# Reading a nanobody interface, one mutation at a time

Our target is the Defence against restriction A C-terminal domain-containing protein from Eubacteriales, and the chain shown may be only one domain of it.

Target sequence: MVKYYSTQRPVSPGTFSREGAGRIVNFDNKQFCEEIGRDAWGYIEHEEPLSAAQMEAYELTMGGMKKFWCVTTSVNDRGRVAANITNVIEAVCQPENSSTSTSRRDIYNDWFPSQEEAEKFVEEARQA

The binder is a nanobody, a single antibody domain that reaches its target mostly through three loops, CDR1, CDR2 and CDR3. Residues are numbered sequentially along each chain, not by an antibody scheme.

Starting binder sequence: EVQLVESGGGLVQAGGSLRLSCVASGITIDDDIMAWYRQPPGNERDWVATIFGDQILYADSVKGRFTVSRDNAKNTLYLQMNSLEPEDTATYYCWDLDEEIWGQGTLVTVSS

Co-folded model of the target and the binder:
């Protein structure tokens, strides 16, 4: 179940698609929700992730989303190491690290839960 | 000498468009992993977009408005910026992963 917070108005059972919908919770008053870092009127639980278009149409904010930073590292056929941040996403959980190899280089993608940690990894790679 | 040179920045009104160019010299950028970053005034450099292989990745804040392309014949990486907002005001940098070099940057100012 994924929580979706309504930041503009209370959630109406009659105005939202019921497919995959679970519990609906409306607050007595707009209140601060730490999970999204802002005020909301309530939330709905949904079994499957809503699309970006659905969230925009219903003015919902996904709960439990965190930012993750990807560092891409390239090691060429001469052993030179290069690295930088090449992707930043919001997700519920940290993406899996990956690697691939070509005839000329090895490429690694490593994910971090903060920009500071990602930048430290880049600095360490450049010093190698 | 290996260089990346950004150009195409300037002053534009909100809702406007600009096309940034990153011309490489001293290297061929054909299959390089390359990226655009931006540094808003008084803030840290942020990732904007990455091209590697046939994949192009965009930051959520620019997705749908910005487009990256590469012209290998001209050895140039482009950033097409549409529907510009004041929050897009920044110095934009081109970066090549494989050569680990930056361009000098080109300033984009978006006025309301």
């Amino acid at each position: 179940m994924v929580k979706y917070y309504s930041t503009q108005r209370p959630v109406s059972p009659g105005t939202f698609s019921r497919e995959g919908a679970g519990r609906i919770v409306n607050f007595d008053n707009k209140q601060f929700c730490e999970e999204i870092g802002r005020d909301a009127w309530g939330y709905i639980e949904h079994e499957e992730p809503l699309s970006a278009a659905q969230m925009e149409a219903y003015e919902l904010t996904m709960g439990g989303m965190k930012k993750f930073w990807c560092v891409t590292t390239s090691v060429n056929d001469r052993g030179r190491v290069a690295a930088n941040i090449t992707n930043v996403i919001e997700a519920v959980c940290q993406p899996e690290n990956s690697s691939t190899s070509t005839s000329r280089r090895d490429i690694y993608n490593d994910w971090f839960p903060s920009q500071e940690e990602a930048e430290k990894f880049v600095e360490e790679a450049r010093q190698a | 000498e290996v260089q990346l040179v950004e150009s195409g920045g300037g002053l534009v009104q909100a809702g406007g468009s600009l096309r940034l160019s990153c011309v490489a010299s001293g290297i061929t950028i054909d299959d390089d992993i390359m990226a655009w970053y931006r540094q808003p005034p008084g803030n840290e450099r942020d990732w904007v977009a990455t091209i590697f292989g046939d994949q192009i990745l965009y930051a959520d804040s620019v997705k749908g408005r910005f487009t990256v392309s590469r012209d290998n014949a001209k050895n140039t990486l482009y950033l097409q910026m549409n529907s510009l907002e004041p929050e897009d005001t920044a110095t934009y940098y081109c970066w090549d992963l494989d050569e680990e070099i930056w361009g000098q940057g080109t300033l984009v100012t978006v006025s309301s």

Everything here is computed, structures and outcomes alike: a model judges each interface, and nothing has been measured at the bench.

## The site and the starting interface

The target's site has two characters. One is a stretch of strand, around T72 to S74 and A82 to V88, that offers small side chains and exposed backbone. The other is basic: R80, R104, R105 and R126.

In the starting model, the binder's CDR3 covers both. W95 packs on A83 and N84, and L97 sits against T72, S74, A82 and A83. D98 pairs with R105, while E100 pairs with R80 and R126. From CDR2, T50 hydrogen-bonds to the backbone of T86 and L57 packs on N87. In CDR1, I33 packs on I107. The framework helps too, with W47 lying along T86, N87 and V88.

Each variant below is built on the running best, which at first is this starting design.

## D32G

The first mutation is in CDR1, where D32 becomes glycine. It is predicted to destabilize the complex severely, so the starting design remains the running best. D32 makes only slight contact with the target's R105, and with glycine the model finds no placement it trusts. A plausible reason is the loss of a negative charge close to an arginine.

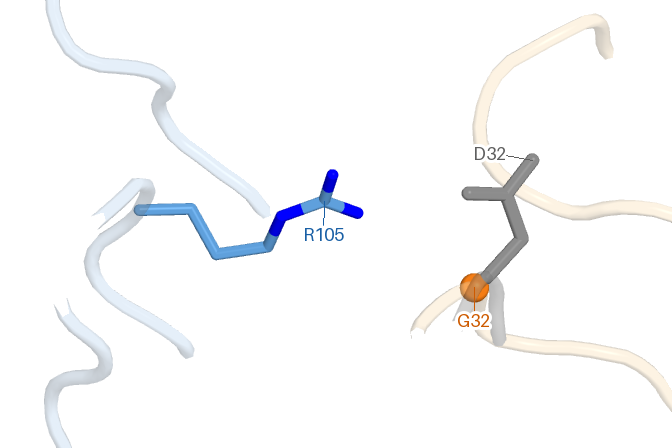
D32G in close-up, with the old side chain in gray, the new one in orange and the target's R105 in blue. The close-ups each come from a single predicted structure, whose polar contacts are dashed; the text goes by what most predictions agree on, which may be fewer bonds.

## L97K/D98E

Two neighbours in CDR3 change together here. The modelled interaction gets far weaker, and the running best stands. L97 was packed among T72, S74, A82 and A83; D98 held R105 by a salt bridge and also hydrogen-bonded to S74. The variant has no reliable pose, so its new contacts can't be read. Lysine's charge probably suits that small-residue surface poorly, but the pair doesn't tell us how much each mutation costs.

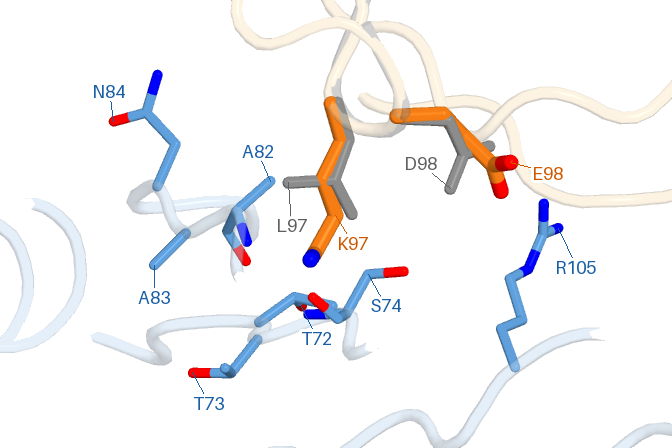
L97K and D98E laid onto the earlier design's pose, near the target's T72, S74, A82, A83 and R105.

## I33V/T50S

This variant trims one side chain in CDR1 and another in CDR2. It is predicted to diminish binding by a wide margin, and it is not kept. Before the change, I33 packs on I107, and T50 both packs on T86 and hydrogen-bonds to its backbone. Afterwards the model can't place the binder with confidence. Both new residues are smaller, so lost packing is a fair suspicion, but the blame can't yet be divided.

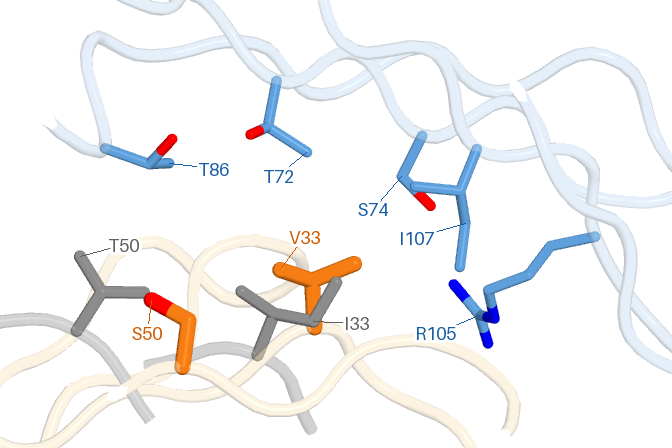
I33V and T50S in close-up, with the target's T72, T86 and I107 among the residues drawn.

## T50S

Now the CDR2 mutation stands alone, still on the starting design. Predicted binding is essentially unchanged, and the running best stays as it was. S50 keeps both the hydrogen bond to the backbone of T86 and the packing on T86; elsewhere, W95 loses its contact with A83. Serine keeps threonine's hydroxyl, which likely explains the tolerance. In the previous pair, then, suspicion shifts towards I33V, or towards the combination.

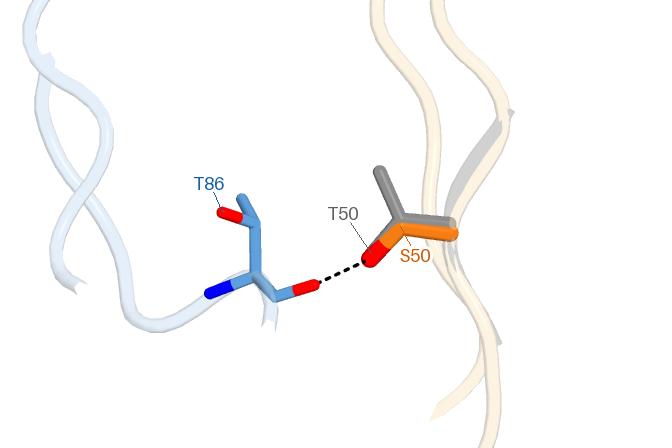
T50S in close-up beside the target's T86.

## E100D

In CDR3, E100 becomes aspartate, one carbon shorter with the same charge. This is predicted to stabilize the complex, and D100 enters the running best. The contacts tell a mixed story. The modelled salt bridges to R80 and R126 go, while packing on A82 stays. Nearby, D98 gains a salt bridge to R104 and W102 packs on N84, but L97 gives up T72 and A83. Perhaps the shorter acid simply fits better here while keeping its charge near the arginines.

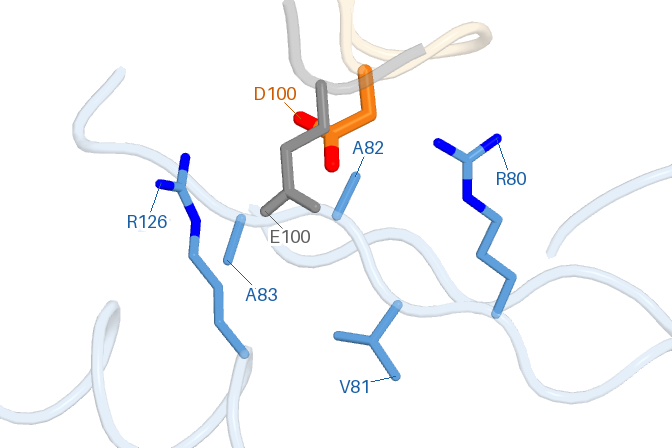
E100D in close-up, near the target's R80, A82 and R126.

## L57I/D100E

One mutation reshapes a CDR2 side chain, and the other returns position 100 to glutamate. The modelled interaction gets weaker, though not drastically, and the running best keeps L57 and D100. I57 still packs on N87. E100 regains its salt bridges to R80 and R126, yet the prediction falls. W47 loses I85 and W102 loses N84, while D98 gains a hydrogen bond to S74 and another, through its own backbone, to R80. The drop agrees with the preceding comparison at position 100; any share due to L57I stays hidden.

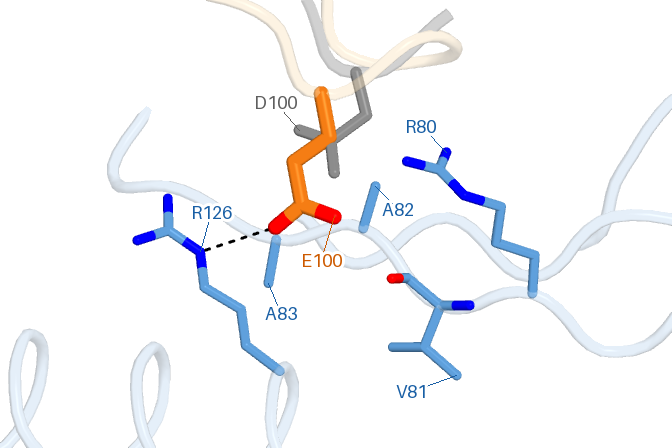
D100E in close-up, near the target's R80, A82 and R126.

## L97Q

Here L97 in CDR3 becomes glutamine, with nothing else altered. It is predicted to destabilize the complex by a large margin, and L97 stays. In the running best, this leucine packs on S74 and A82. Glutamine is similar in length but polar, and the model finds no dependable pose for it. The likely reading is that this spot wants a hydrophobic side chain.

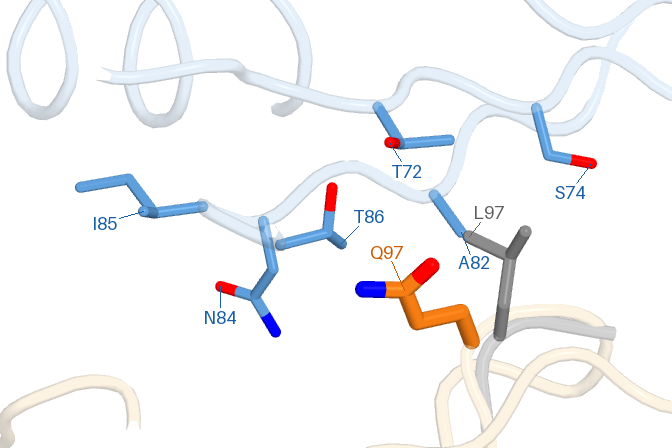
L97Q laid onto the earlier design's pose, near the target's T72, S74 and A82.

## D32S/D98L

Two acids are replaced, one in CDR1 and one in CDR3. The variant is predicted to lose much of its binding, so both aspartates remain. D32 only grazes R104, whereas D98 forms salt bridges to R104 and R105, packs on R105 and hydrogen-bonds to it through its own backbone. No trustworthy pose survives. Leucine has nothing polar to offer the arginines, a plausible cost, but D32S could contribute as well.

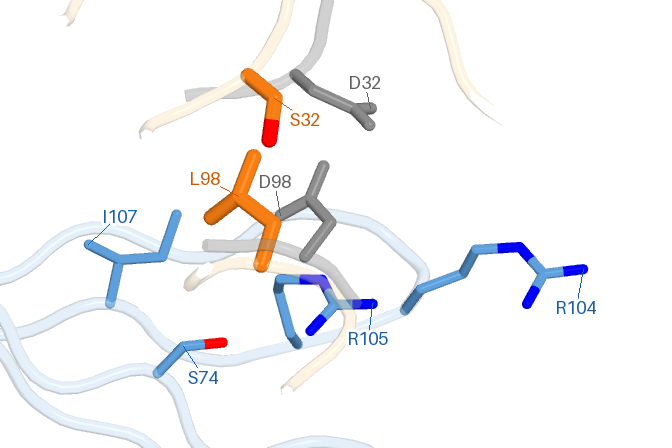
D32S and D98L in close-up, near the target's R104 and R105.

## Q55E/D98Y

One mutation is in CDR2, the other at the CDR3 position facing the arginines. Together they are predicted to boost binding, and both join the running best. Position 55 has no steady target contact before or after. At position 98, the salt bridges to R104 and R105 disappear, but Y98 keeps the packing on R105 and the backbone hydrogen bond to it. An aromatic ring can stack well against arginine, which may compensate for the lost charge. Q55E was never tested alone, so its share is open.

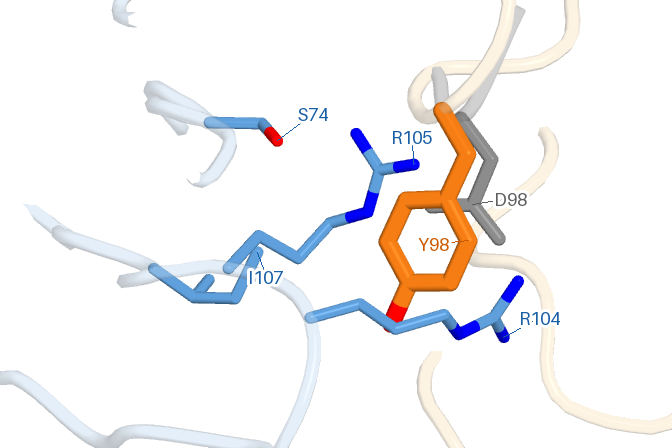
D98Y in close-up, near the target's S74, R104, R105 and I107.

## I33V/Y98F

Valine comes in at position 33, and Y98 loses its hydroxyl. The modelled interaction gets much weaker, and neither mutation is kept. V33 no longer holds a steady contact, where I33 packed on I107. F98 keeps its hold on R105 and even adds I107, so its contacts don't account for the fall. The smaller valine may leave too little to bury, though the missing hydroxyl could matter too.

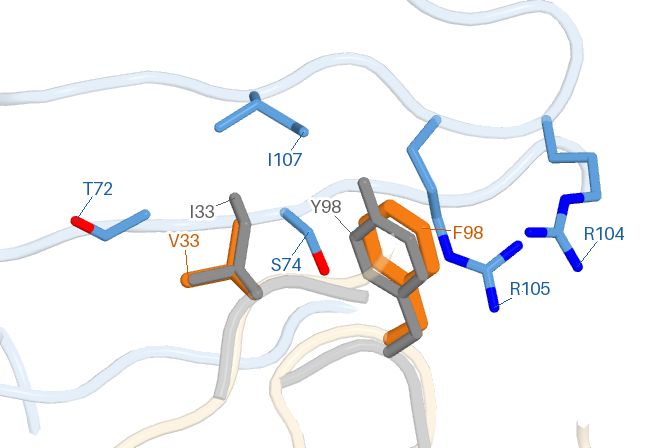
I33V and Y98F in close-up, near the target's R105 and I107.

## F52Y/W95D

This variant adds a hydroxyl to F52 in CDR2 and swaps the CDR3 tryptophan W95 for aspartate. Predicted binding drops sharply, and the running best is unchanged. F52 packs on T72, and W95 on A83 and N84; the variant yields no pose to rely on. Replacing a broad aromatic with a small charged group probably sacrifices packing, but F52Y came along, so the cost can't be assigned.

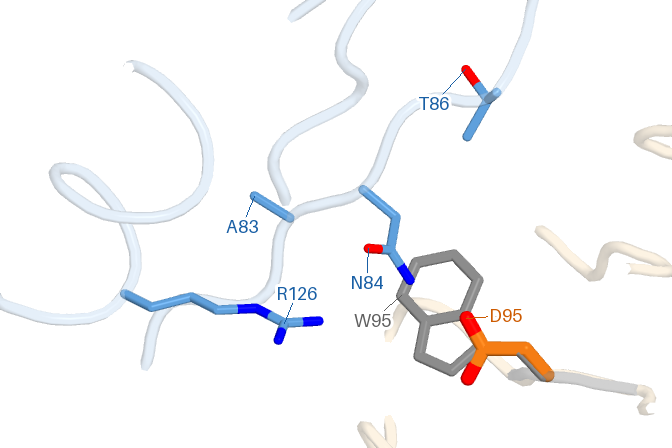
W95D laid onto the earlier design's pose, near the target's A83 and N84.

## F52Y/L97R

The same CDR2 mutation now comes with arginine at position 97. The complex is predicted to be strongly destabilized, and F52 and L97 both stay. L97 had been packing on S74 and A82, and again no secure placement emerges. Arginine's charge probably sits badly there, in keeping with the earlier loss from glutamine alone. Whether F52Y adds to the damage is unclear.

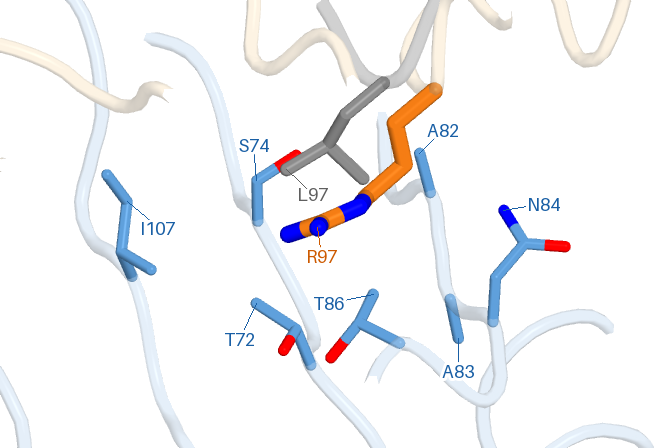
L97R in close-up, near the target's T72, S74 and A82.

## F52S/D100Y

Serine replaces F52, and tyrosine replaces D100. This pair is predicted to diminish binding greatly, and it is left behind. In the running best, F52 packs on T72, while D100 packs on A82 and forms a salt bridge with R126. The variant has no credible modelled pose. It gives up both an aromatic ring and a negative charge, either of which could be costly.

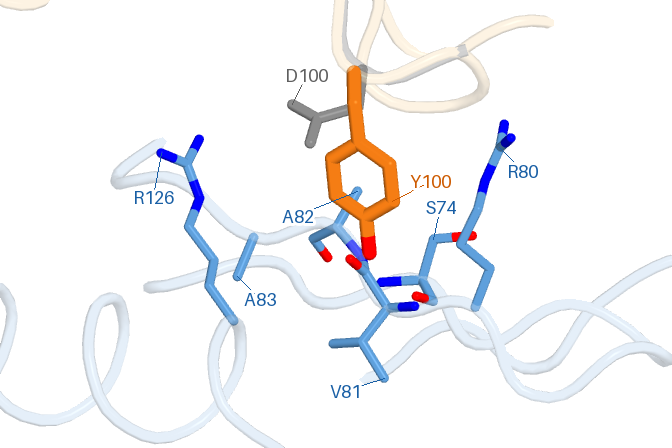
D100Y laid onto the earlier design's pose, near the target's A82 and R126.

## D100E

Glutamate returns to position 100, this time alone and on the improved background. The modelled interaction gets weaker, a plain but not drastic loss, and D100 stays. E100 keeps the packing on A82 and the salt bridge to R126, and Y37 even gains a hydrogen bond to N84. The contacts therefore don't explain the result. With charge unchanged, the extra length is the likeliest culprit.

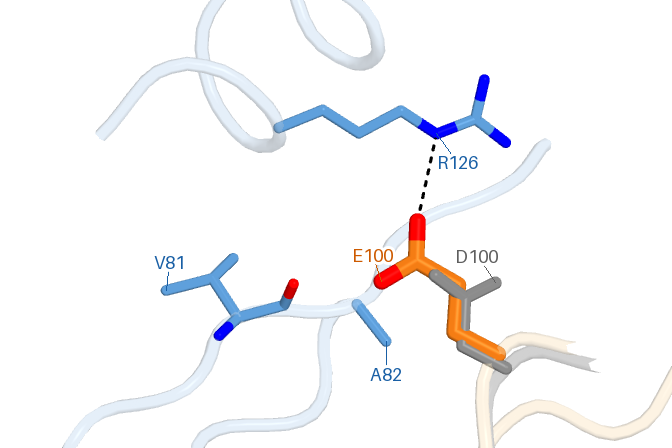
D100E in close-up, near the target's V81, A82 and R126.

## F52Y/Y98E

Tyrosine at 52 now meets glutamate at 98. Predicted binding falls steeply, and the running best holds. On paper, the contacts look generous: Y52 trades T72 for packing and a hydrogen bond with N109, while E98 keeps the R105 contacts and adds a salt bridge. Losing the aromatic ring at 98 may outweigh the gained charge, but the shift at position 52 is an equally open possibility.

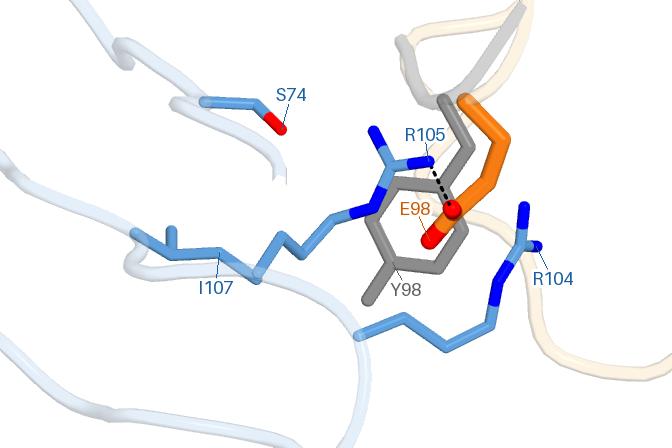
Y98E in close-up, near the target's R104, R105 and I107.

## T50L/L57I

Both mutations here fall in CDR2. The complex is predicted to be much less stable, and T50 and L57 remain. T50 supplies the hydrogen bond to the backbone of T86, and L57 packs on N87. The variant's pose is too uncertain to interpret. Leucine can't make a side-chain hydrogen bond, a reasonable suspect, but this pair alone doesn't clear L57I.

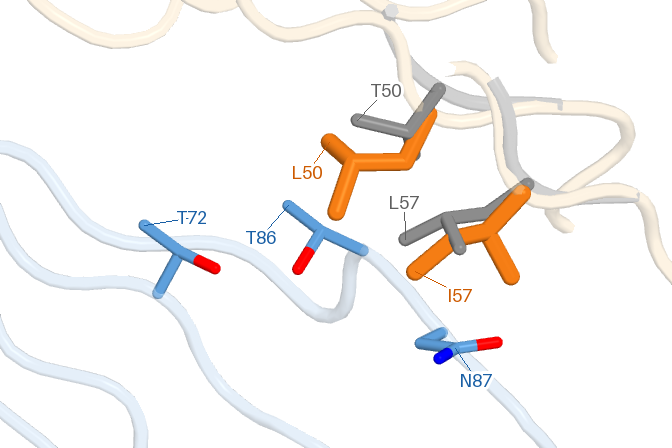
T50L and L57I laid onto the earlier design's pose, near the target's T86 and N87.

## I33L/I56L

Two isoleucines, one in CDR1 and one in CDR2, become leucines. The pair is predicted to stabilize the complex, and both leucines join the running best. Curiously, L33 leaves I107 and only brushes T72 and T86, while position 56 has no steady contact either way. The gains appear around them: D32 forms a salt bridge with R104, and F52 packs on T102 and I107. Leucine's different shape may let these neighbours settle, but the two mutations aren't separated.

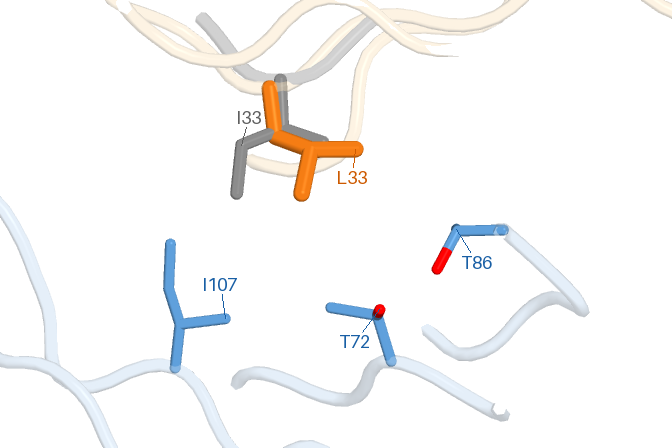
I33L in close-up, near the target's T72, T86 and I107.

## E99G/D100Q

Two adjacent CDR3 acids are neutralized. Predicted binding is sharply diminished, and both acids stay. E99 had a salt bridge to R104 and D100 one to R126; G99 touches nothing steadily, and Q100 keeps only the packing on A82. Further losses include D32's salt bridge to R104 and F52's contact with T102, while L33 gains T72 and Y37 gains N84. Removing negative charge from a basic surface is the likely problem, with the shares unknown.

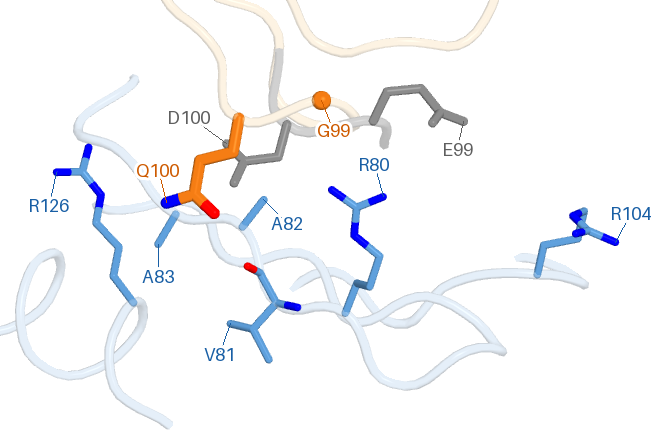
E99G and D100Q in close-up, near the target's A82, R104 and R126.

## T50L

Leucine at position 50 now appears alone. The modelled interaction gets far weaker, and threonine keeps its place. L50 still packs on T86 but loses the hydrogen bond to its backbone. W47 also loses V88, L97 loses T72, and Y98 loses a hydrogen bond to T102. Since serine was tolerated here, the hydroxyl seems to be what counts, and T50L may well have been enough to sink the earlier CDR2 pair.

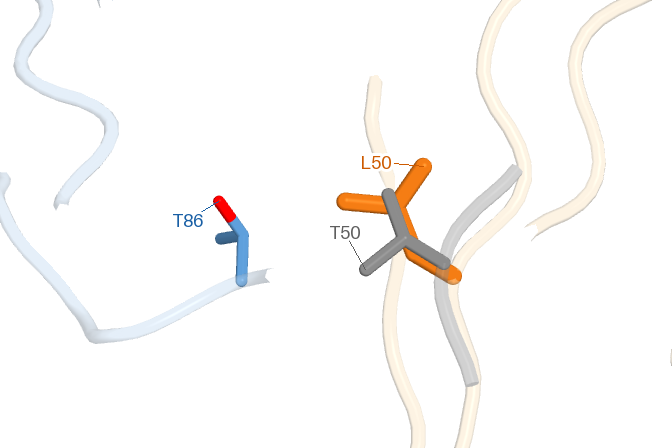
T50L in close-up beside the target's T86.

## The final design

The overall best is the running best carrying I33L, Q55E, I56L, D98Y and E100D. It is predicted to bind far more strongly than the starting design, with a confident modelled interface.

Final binder sequence: EVQLVESGGGLVQAGGSLRLSCVASGITIDDDLMAWYRQPPGNERDWVATIFGDELLYADSVKGRFTVSRDNAKNTLYLQMNSLEPEDTATYYCWDLYEDIWGQGTLVTVSS

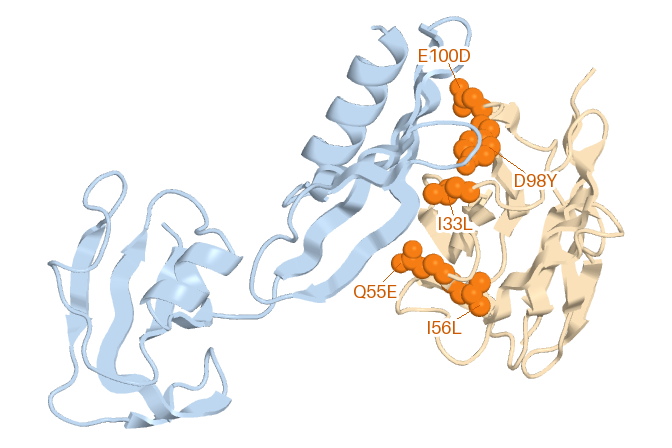
The whole final complex, with the target in pale blue, the binder in pale orange and the side chains that differ from the start as orange spheres.

## What this target wants from a binder

The predictions favor a hydrophobic centre ringed by acids. At position 97, keep leucine against T72, S74, A82 and I107: glutamine alone is very costly, and lysine and arginine fail in company. W95, on A83 and N84, also looks worth keeping, though its only replacement came with F52Y.

Position 50 needs a small side chain with a hydroxyl to reach the backbone of T86. Threonine and serine serve about equally in the starting design, while leucine does badly even alone.

Facing the arginines, keep negative charge. D32 matters, since glycine alone is harmful. At position 100, aspartate beats glutamate in both direct comparisons, so length counts as well as charge. E99 pairs with R104, but its loss was tested only alongside D100Q.

Position 98 favors tyrosine, with the caveat that it arrived with Q55E. Leucine, phenylalanine and glutamate there all sit in losing pairs. Leucine at 33 is favored together with I56L, while valine fails in both its pairs. F52 is best left alone for now: every variant that changed it lost badly, but never by itself. L57I remains unresolved.

Avoid polar or positively charged groups at 97, and avoid stripping acids that face R104 and R126. Two untested spots deserve thought: E44 lies close to the target's E119 and D60 close to E90, like charges that may repel.